Student: A loop tryptophan, the second of an adjacent pair, stands out in this site on thioredoxin H-type 5 from Andropogoneae.

The target is: MSLTTQVFGPPGYRRWWIYYIVNDTDQLSKALNRHDHLVVFMFSAEWNEPCKAMKKPFRDMARARKMQAVFCLVDIDKLKDAVAQQFQVEALPTFVLYKNGIQKERVVGAKVDDLRAAIDRNI

The starting minibinder is: SEEEEDEENREPTLEDLDDFLALAIIVSKDLSELRSFLAERIEALEEFVDAFYKRANGPGAKPSAAEKKAYVNQLIEIAEEEFIAYKKSQQ

The two are predicted to dock like this:
């Protein structure tokens, strides 16, 4: 019996086919290296109800901007605490917009209209 | 939520495959990263193949191991061709 994969890839890639699931620092670095595109990080946790409420709006925005921006779901419970501190994530959800090596904007909380507007400003 | 669980449990569609391939392309800097992305998510490609095979061949139908591998490879080839075309459009 093989125990090589209690993880057959992030569960999200099966059910979240429109955004990138970031579960480790290599995946985080890959997303950050998309310097020529807007990258939208959603820092989240599975237990957090506002995060659950934002999943569908986030997916819808990702689909609307398909091939224009990289949308990433980051589960803070799967990353080291130092990474959450690096991005100054103190509340959930927190959205961080990144482009050209620069953090452009942040949206704290499940604020659909604010997130959409921030994306539109930076696309 | 019930809506979220319904989305996670529904059978994948061609639109979902298009979304998945678009994600693979936009997140990848070059062909090497694209190939790695797809290899790490081979189970997703297999899920698409299983669903489409069942849709084409009826409930309970499953491809052989050889058929599944061949269909998965075809999806990878499509992704690579789309990636190359996308990168040219960005020049």
């Amino acid at each position: 019996m093989s125990l090589t994969t209690q993880v057959f890839g992030p569960p999200g890639y099966r059910r979240w086919w429109i955004y990138y699931i970031v579960n480790d620092t290599d995946q985080l670095s890959k997303a950050l290296n998309r310097h020529d595109h807007l990258v939208v990080f959603m820092f989240s946790a599975e237990w957090n109800e506002p995060c659950k409420a934002m999943k569908k709006p986030f997916r819808d925005m990702a689909r609307a901007r398909k091939m224009q921006a990289v949308f990433c779901l980051v589960d803070i419970d799967k990353l080291k605490d130092a990474v959450a501190q690096q991005f100054q994530v103190e509340a959930l959800p927190t959205f961080v917009l990144y482009k050209n090596g620069i953090q452009k904007e942040r949206v704290v909380g499940a604020k659909v209209d604010d997130l959409r507007a921030a994306i539109d400003r930076n696309i | 939520s019930e809506e979220e669980e319904d989305e996670e449990n529904r059978e994948p569609t061609l639109e979902d495959l298009d979304d998945f391939l678009a994600l693979a392309i936009i997140v990848s800097k070059d062909l090497s990263e694209l190939r790695s992305f797809l290899a790490e998510r081979i189970e997703a490609l297999e899920e698409f193949v299983d669903a489409f095979y069942k849709r084409a061949n009826g409930p309970g139908a499953k491809p052989s191991a050889a058929e599944k591998k061949a269909y998965v490879n075809q999806l990878i080839e499509i992704a690579e061709e789309e990636f190359i075309a996308y990168k040219k459009s960005q020049q």

How do they meet?

Tutor: Binder Asp16, Phe20 and Phe48 touch that tryptophan, target Trp17, while the binder's second helix continues across target Tyr20 and Met67. All structures and binding changes here are computed, not measured. Each mutant carries swaps in the binder and is compared with the reference, the best design so far.

Student: Tighter or looser binding after Glu4→Leu + Asp16→Glu + Val27→Lys?

Tutor: Far looser, by prediction, with no reliable pose. Glu4's salt bridge to target Lys55 is forfeited, and a charge arrives where valine meets target Tyr20 and Lys30. Either could hurt.

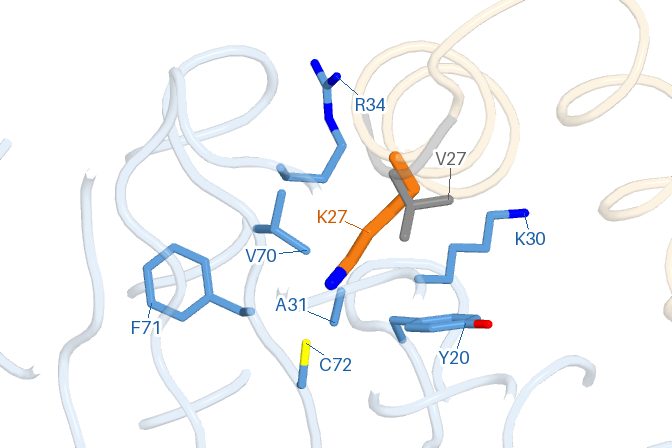
Val27→Lys overlaid on the reference pose, old side chain gray and new orange, with target residues including Tyr20 and Lys30 in blue. Throughout, dashed lines are the polar contacts of just the one model drawn; the discussion ignores those that don't recur across predictions.

Student: What is the expected outcome of Glu4→Trp + Ile26→Thr + Glu33→Arg?

Tutor: Probably much diminished binding, without a dependable pose. Ile26, on the second helix, rests against target His37, Met67 and Val70, a largely nonpolar patch that may suit threonine poorly.

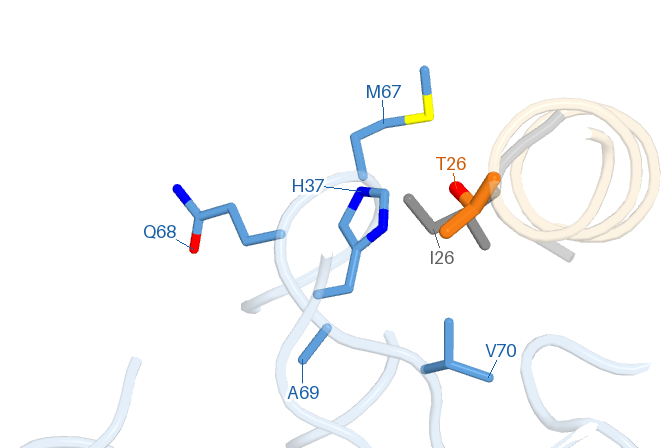
Ile26→Thr beside target His37, Met67 and Val70.

Student: Would Val27→Phe + Arg41→Asn + Ala65→Lys lose grip?

Tutor: No, its predicted grip tightens, making it the reference. Phenylalanine keeps valine's partners, target Tyr20 and Lys30, and adds Ala31, Arg34 and Val70, plausibly filling spare room. Credit is uncertain, since the pose shifts and position 41 trades target Tyr13 for Val7. Binder Lys65 makes no lasting contact.

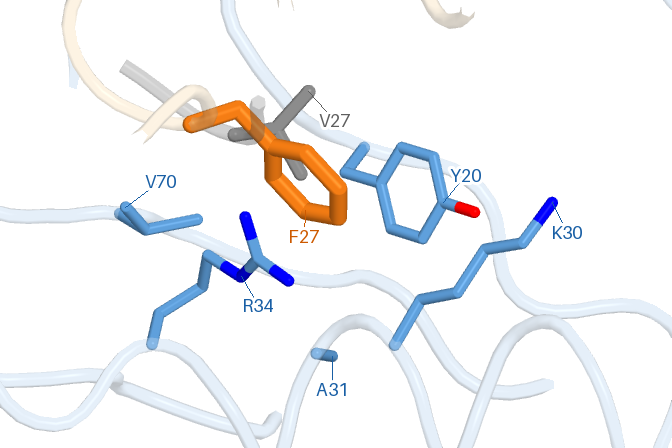
Val27→Phe among target Tyr20, Lys30, Ala31, Arg34 and Val70.

Student: True or false: Ile26→Leu + Glu40→Lys + Glu43→Asn binds about as well as the reference?

Tutor: False; modelled binding is far worse, and placement uncertain. Binder Glu40, on the third helix, pairs with target Lys30, so lysine there may turn attraction into repulsion. Leucine's different branching could also matter.

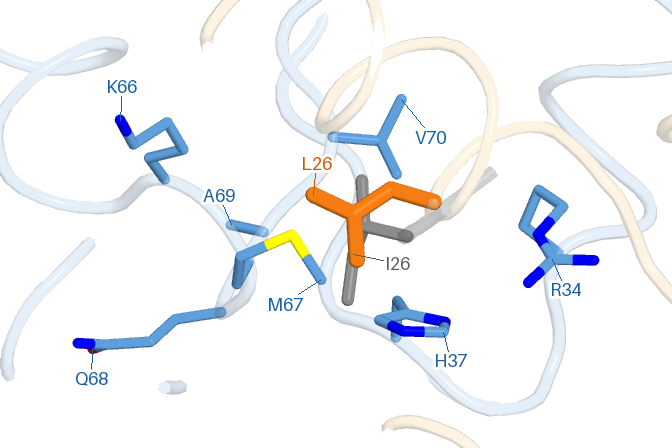
Ile26→Leu near target His37, Met67 and Val70.

Student: Any benefit from Asn9→Val + Ile26→Val + Glu33→Leu?

Tutor: Yes, a predicted benefit, and all three carry forward. Val9 settles against target Gly12 and Tyr13, and the smaller Val26 fits target His37, Ala69 and Val70. Leu33 replaces a salt bridge to target Arg34 with packing and a backbone hydrogen bond. Binder Lys29 and Ser36 also gain hydrogen bonds to that arginine.

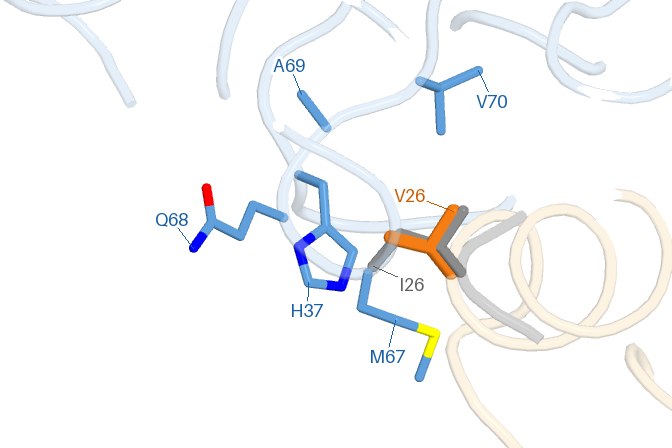
Ile26→Val beside target His37, Ala69 and Val70.

Student: Tighter or looser with Asp18→Val + Leu33→Met + Ala44→Ser?

Tutor: Much looser in the prediction, which finds no convincing arrangement. Valine cannot keep Asp18's salt bridge to target Lys66, and flexible methionine may support target Arg34 less well.

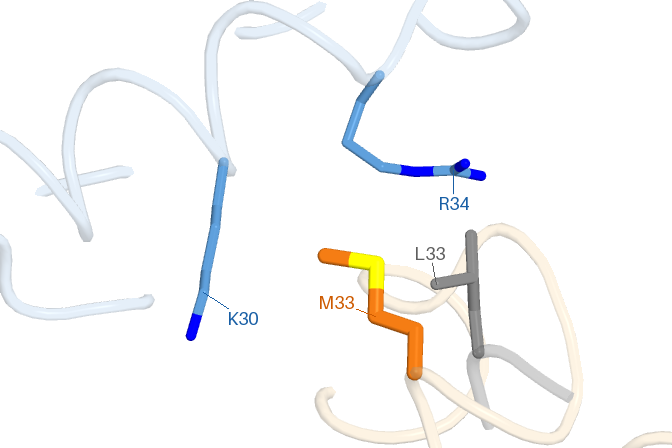
Leu33→Met with target Lys30 and Arg34.

Student: What should I expect from Lys29→Asp + Glu47→Thr + Phe48→Met?

Tutor: Expect greatly diminished binding, with the pose unresolved. Lys29, in a binder loop, lies along target Arg34 and His35, and Phe48 against target Trp17. Losing the long chain or aromatic ring could weaken that packing.

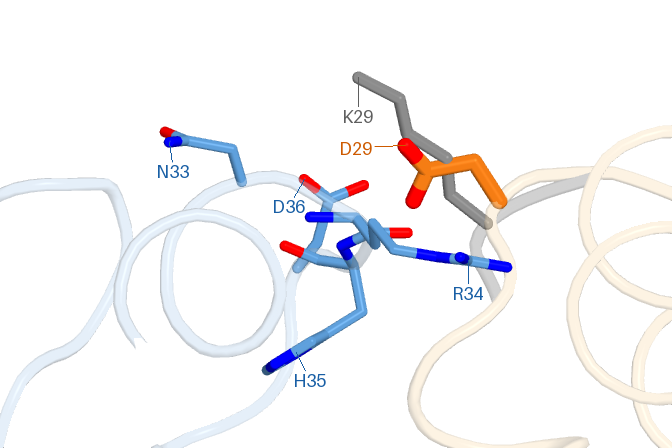
Lys29→Asp overlaid on the reference pose near target Arg34 and His35.

Student: Would Leu23→Phe + Lys29→Glu + Glu47→Gln loosen the grip?

Tutor: Yes, the modelled grip loosens sharply, and no trustworthy pose emerges. Leu23 already touches target Tyr20, so a ring might crowd it, though reversing Lys29's charge is also suspect.

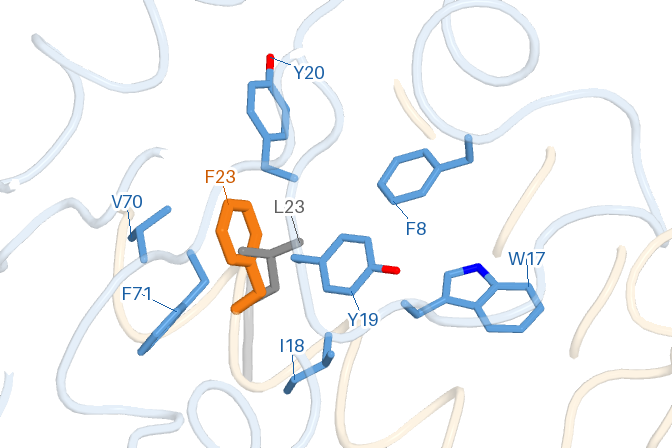
Leu23→Phe overlaid on the reference pose near target Tyr19 and Tyr20.

Student: Asp16→Asn + Asp19→Glu leaves binding about equal. True or false?

Tutor: False; predicted binding is far worse, in a different pose. Both aspartates touch target Trp17, and Asp19 bridges target Arg63 and Lys66. Afterwards Asn16 has no stable partner and Glu19 merely grazes target Thr4. Even conservative swaps seem to matter here.

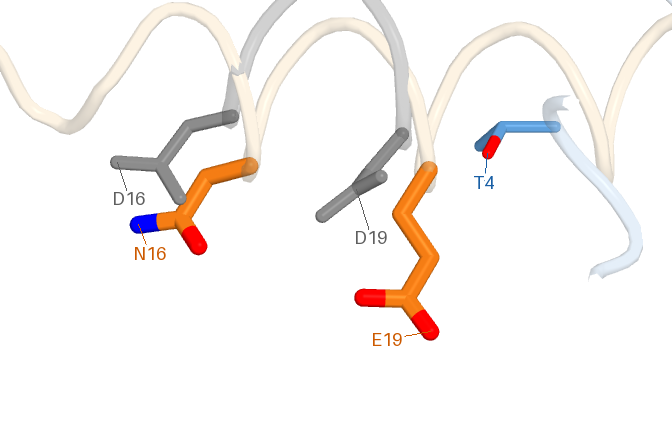
Asp19→Glu and Asp16→Asn with target Thr4, the old binder overlaid on the new pose.

Student: Anything gained from Val9→Asn + Val26→Ile + Phe27→Val?

Tutor: No, restoring these starting residues is a predicted liability. The pose moves, Asn9 makes only glancing contact, and position 27 loses target Lys30, Ala31 and Arg34. That supports the ring's value without isolating it.

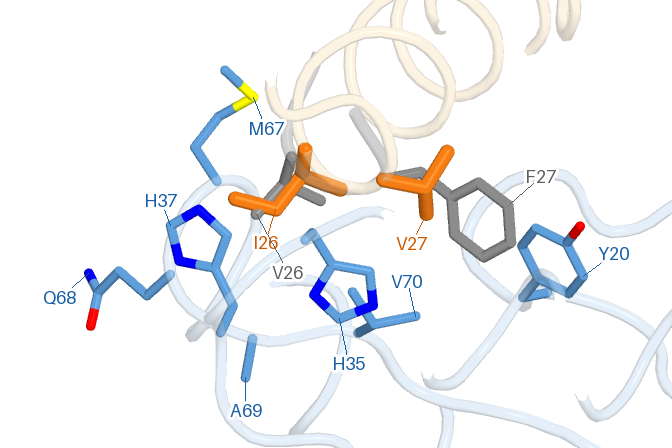
Val26→Ile and Phe27→Val near target Tyr20, His37, Met67 and Val70.

Student: Tighter or looser after Glu7→Asp + Leu33→Gly?

Tutor: Looser, as computed. Asp7 gains a salt bridge to target Lys55 in a shifted pose, but glycine lets go of target Arg34, as do binder Lys29 and Ser36. Leucine may help organize that cluster.

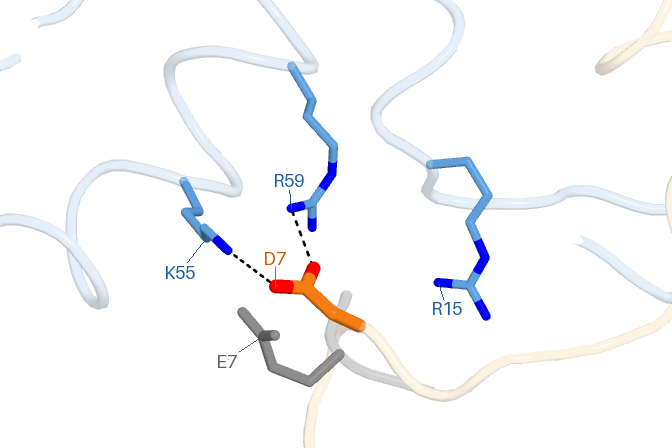
Glu7→Asp with target Arg15, Lys55 and Arg59.

Student: What is expected of Phe27→Trp + Glu43→Ser?

Tutor: Far weaker binding is expected. Tryptophan keeps phenylalanine's partners and adds target His35, while Ser43 loses only faint contacts. The binder moves, perhaps from bulk, but the contacts don't explain the drop.

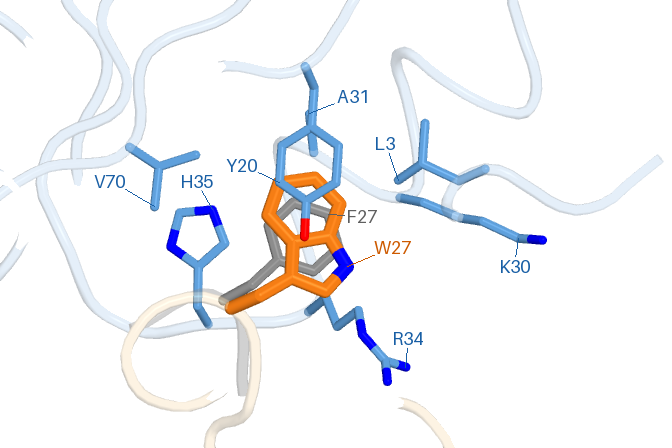
Phe27→Trp among target Tyr20, Arg34, His35 and Val70.

Student: Would Asn41→Arg + Glu82→Arg lose grip?

Tutor: No, its predicted grip tightens, so it becomes the reference. Arg41 only brushes target Tyr20, and Arg82 has no lasting partner on the target. Binder Arg10 no longer sits near the like-charged target Arg63, but the cause remains unclear.

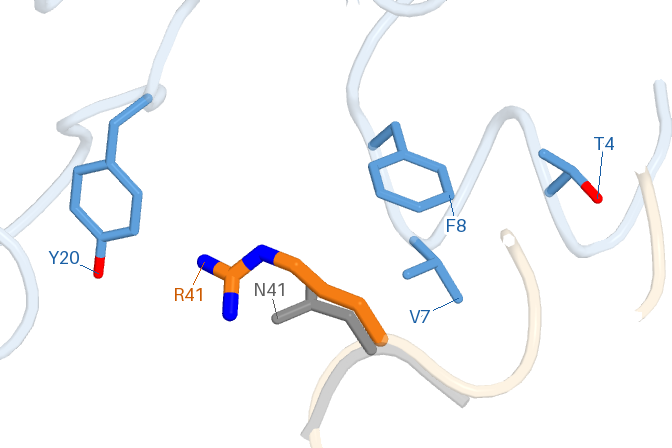
Asn41→Arg near target Thr4, Val7, Phe8 and Tyr20.

Student: Claim: Glu5→Asp + Asp19→Leu + Lys29→Glu matches the reference. True?

Tutor: False; computed binding is much weaker, with no settled pose. Leucine cannot replace Asp19's salt bridges to target Arg63 and Lys66, and Glu29 may fit target Arg34 poorly.

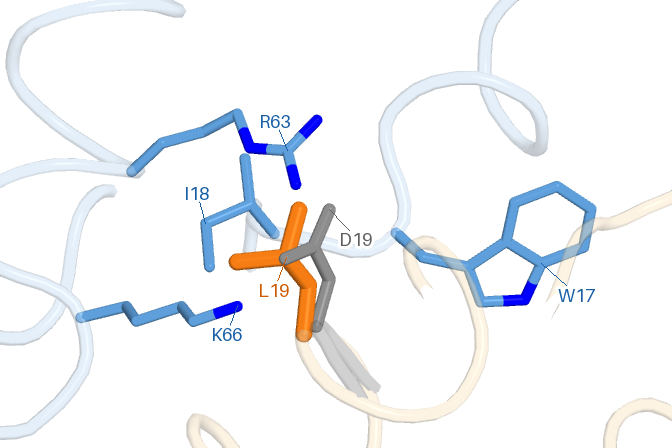
Asp19→Leu overlaid on the reference pose near target Trp17, Arg63 and Lys66.

Student: Any benefit from Phe27→Ile + Lys29→Leu?

Tutor: None; it is a major predicted liability. Isoleucine misses target Arg34 and Val70, while Leu29 only skims that arginine and lacks lysine's backbone hydrogen bond to it.

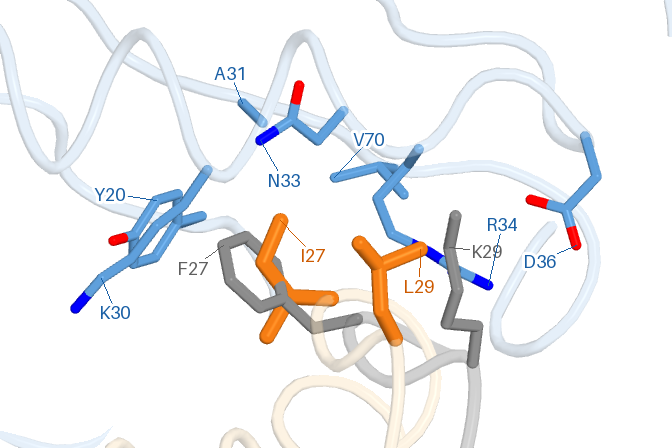
Phe27→Ile and Lys29→Leu near target Tyr20, Lys30 and Arg34.

Student: Tighter or looser after Glu15→Phe + Tyr86→Phe?

Tutor: Far looser, as modelled, with placement doubtful. Glu15 pairs with target Arg63, and Tyr86, on the fourth helix, hydrogen-bonds to target His37 and the backbone of target Met67. Phenylalanine supplies neither charge nor hydroxyl.

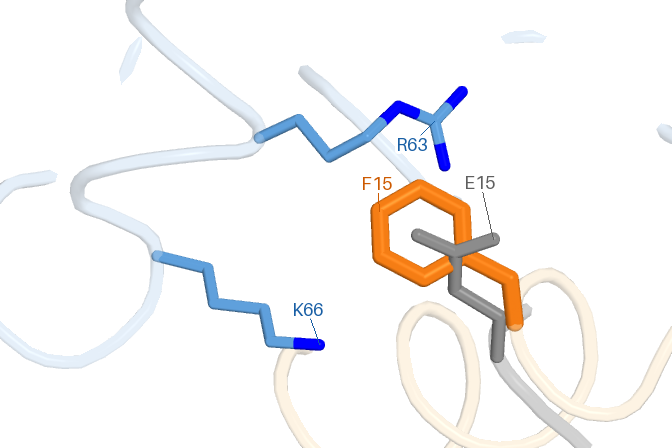
Glu15→Phe beside target Arg63 and Lys66.

Student: What is the expected outcome of Val9→Trp + Ala22→Asp + Leu33→Gln?

Tutor: Probably much diminished binding. Trp9 hydrogen-bonds through its backbone to target Gly12, and Asp22 pairs with target Lys66. But the binder repositions, Gln33 leaves target Arg34, and binder Asp16 and Asp19 leave target Trp17, apparently outweighing those gains.

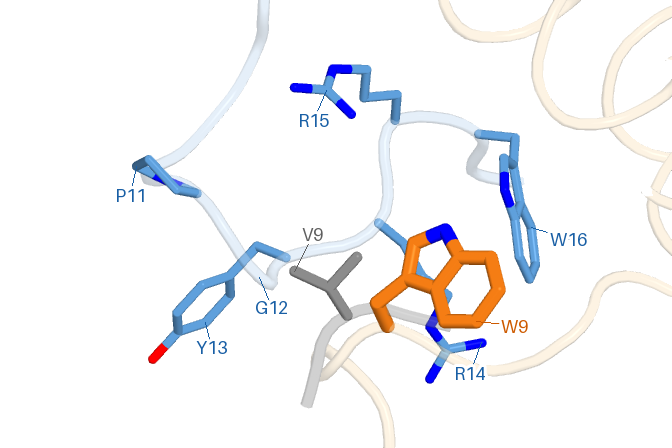
Val9→Trp beside target Gly12, Tyr13 and Arg14.

Student: Would Asp6→Leu + Phe27→His + Glu40→Leu lose grip?

Tutor: Yes, a large loss is predicted, with no credible pose. The leucines remove salt bridges to target Arg59, Lys30 and Arg34, and histidine is smaller and more polar than phenylalanine. Any could contribute.

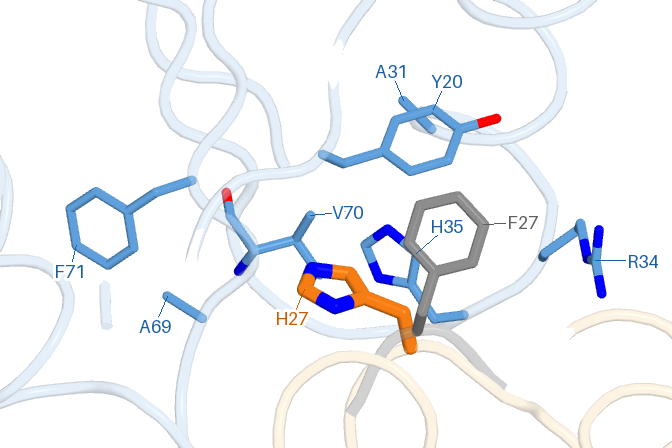
Phe27→His overlaid on the reference pose near target Tyr20, Arg34 and Val70.

Student: Which design comes out best?

Tutor: The one carrying Asn9→Val + Ile26→Val + Val27→Phe + Glu33→Leu + Ala65→Lys + Glu82→Arg, with Arg41 restored. Its interface is confidently modelled, and its predicted binding far exceeds the start's.

Its sequence is: SEEEEDEEVREPTLEDLDDFLALAIVFSKDLSLLRSFLAERIEALEEFVDAFYKRANGPGAKPSKAEKKAYVNQLIEIAEERFIAYKKSQQ

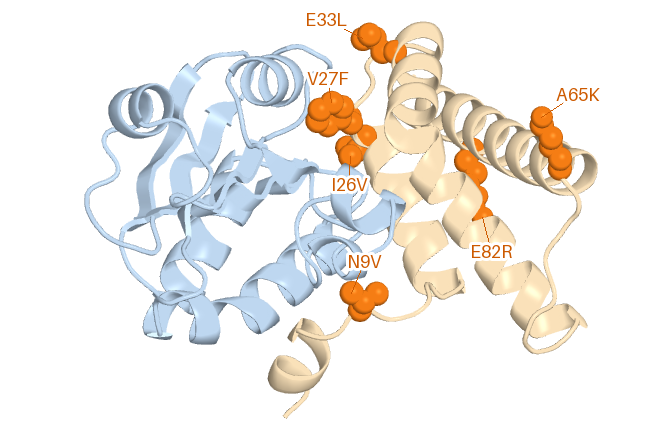
The final complex, target pale blue and binder pale orange, with side chains differing from the start as orange spheres.

Student: What does this target want?

Tutor: The predictions favor a nonpolar center: binder Phe20 and Phe48 on target Trp17, binder Leu23 and Phe37 on target Tyr20, compact binder Val26 by target His37, and binder Phe27 reaching target Tyr20, Arg34 and Val70. They favor binder Lys29 and Leu33 holding target Arg34, binder Tyr86's hydrogen bonds, and acids at binder positions 6, 15, 19 and 40 facing the target's basic residues. Though no swap appears alone, they argue against removing those acids, lengthening Asp19, replacing Lys29, or changing Phe27's size or polarity.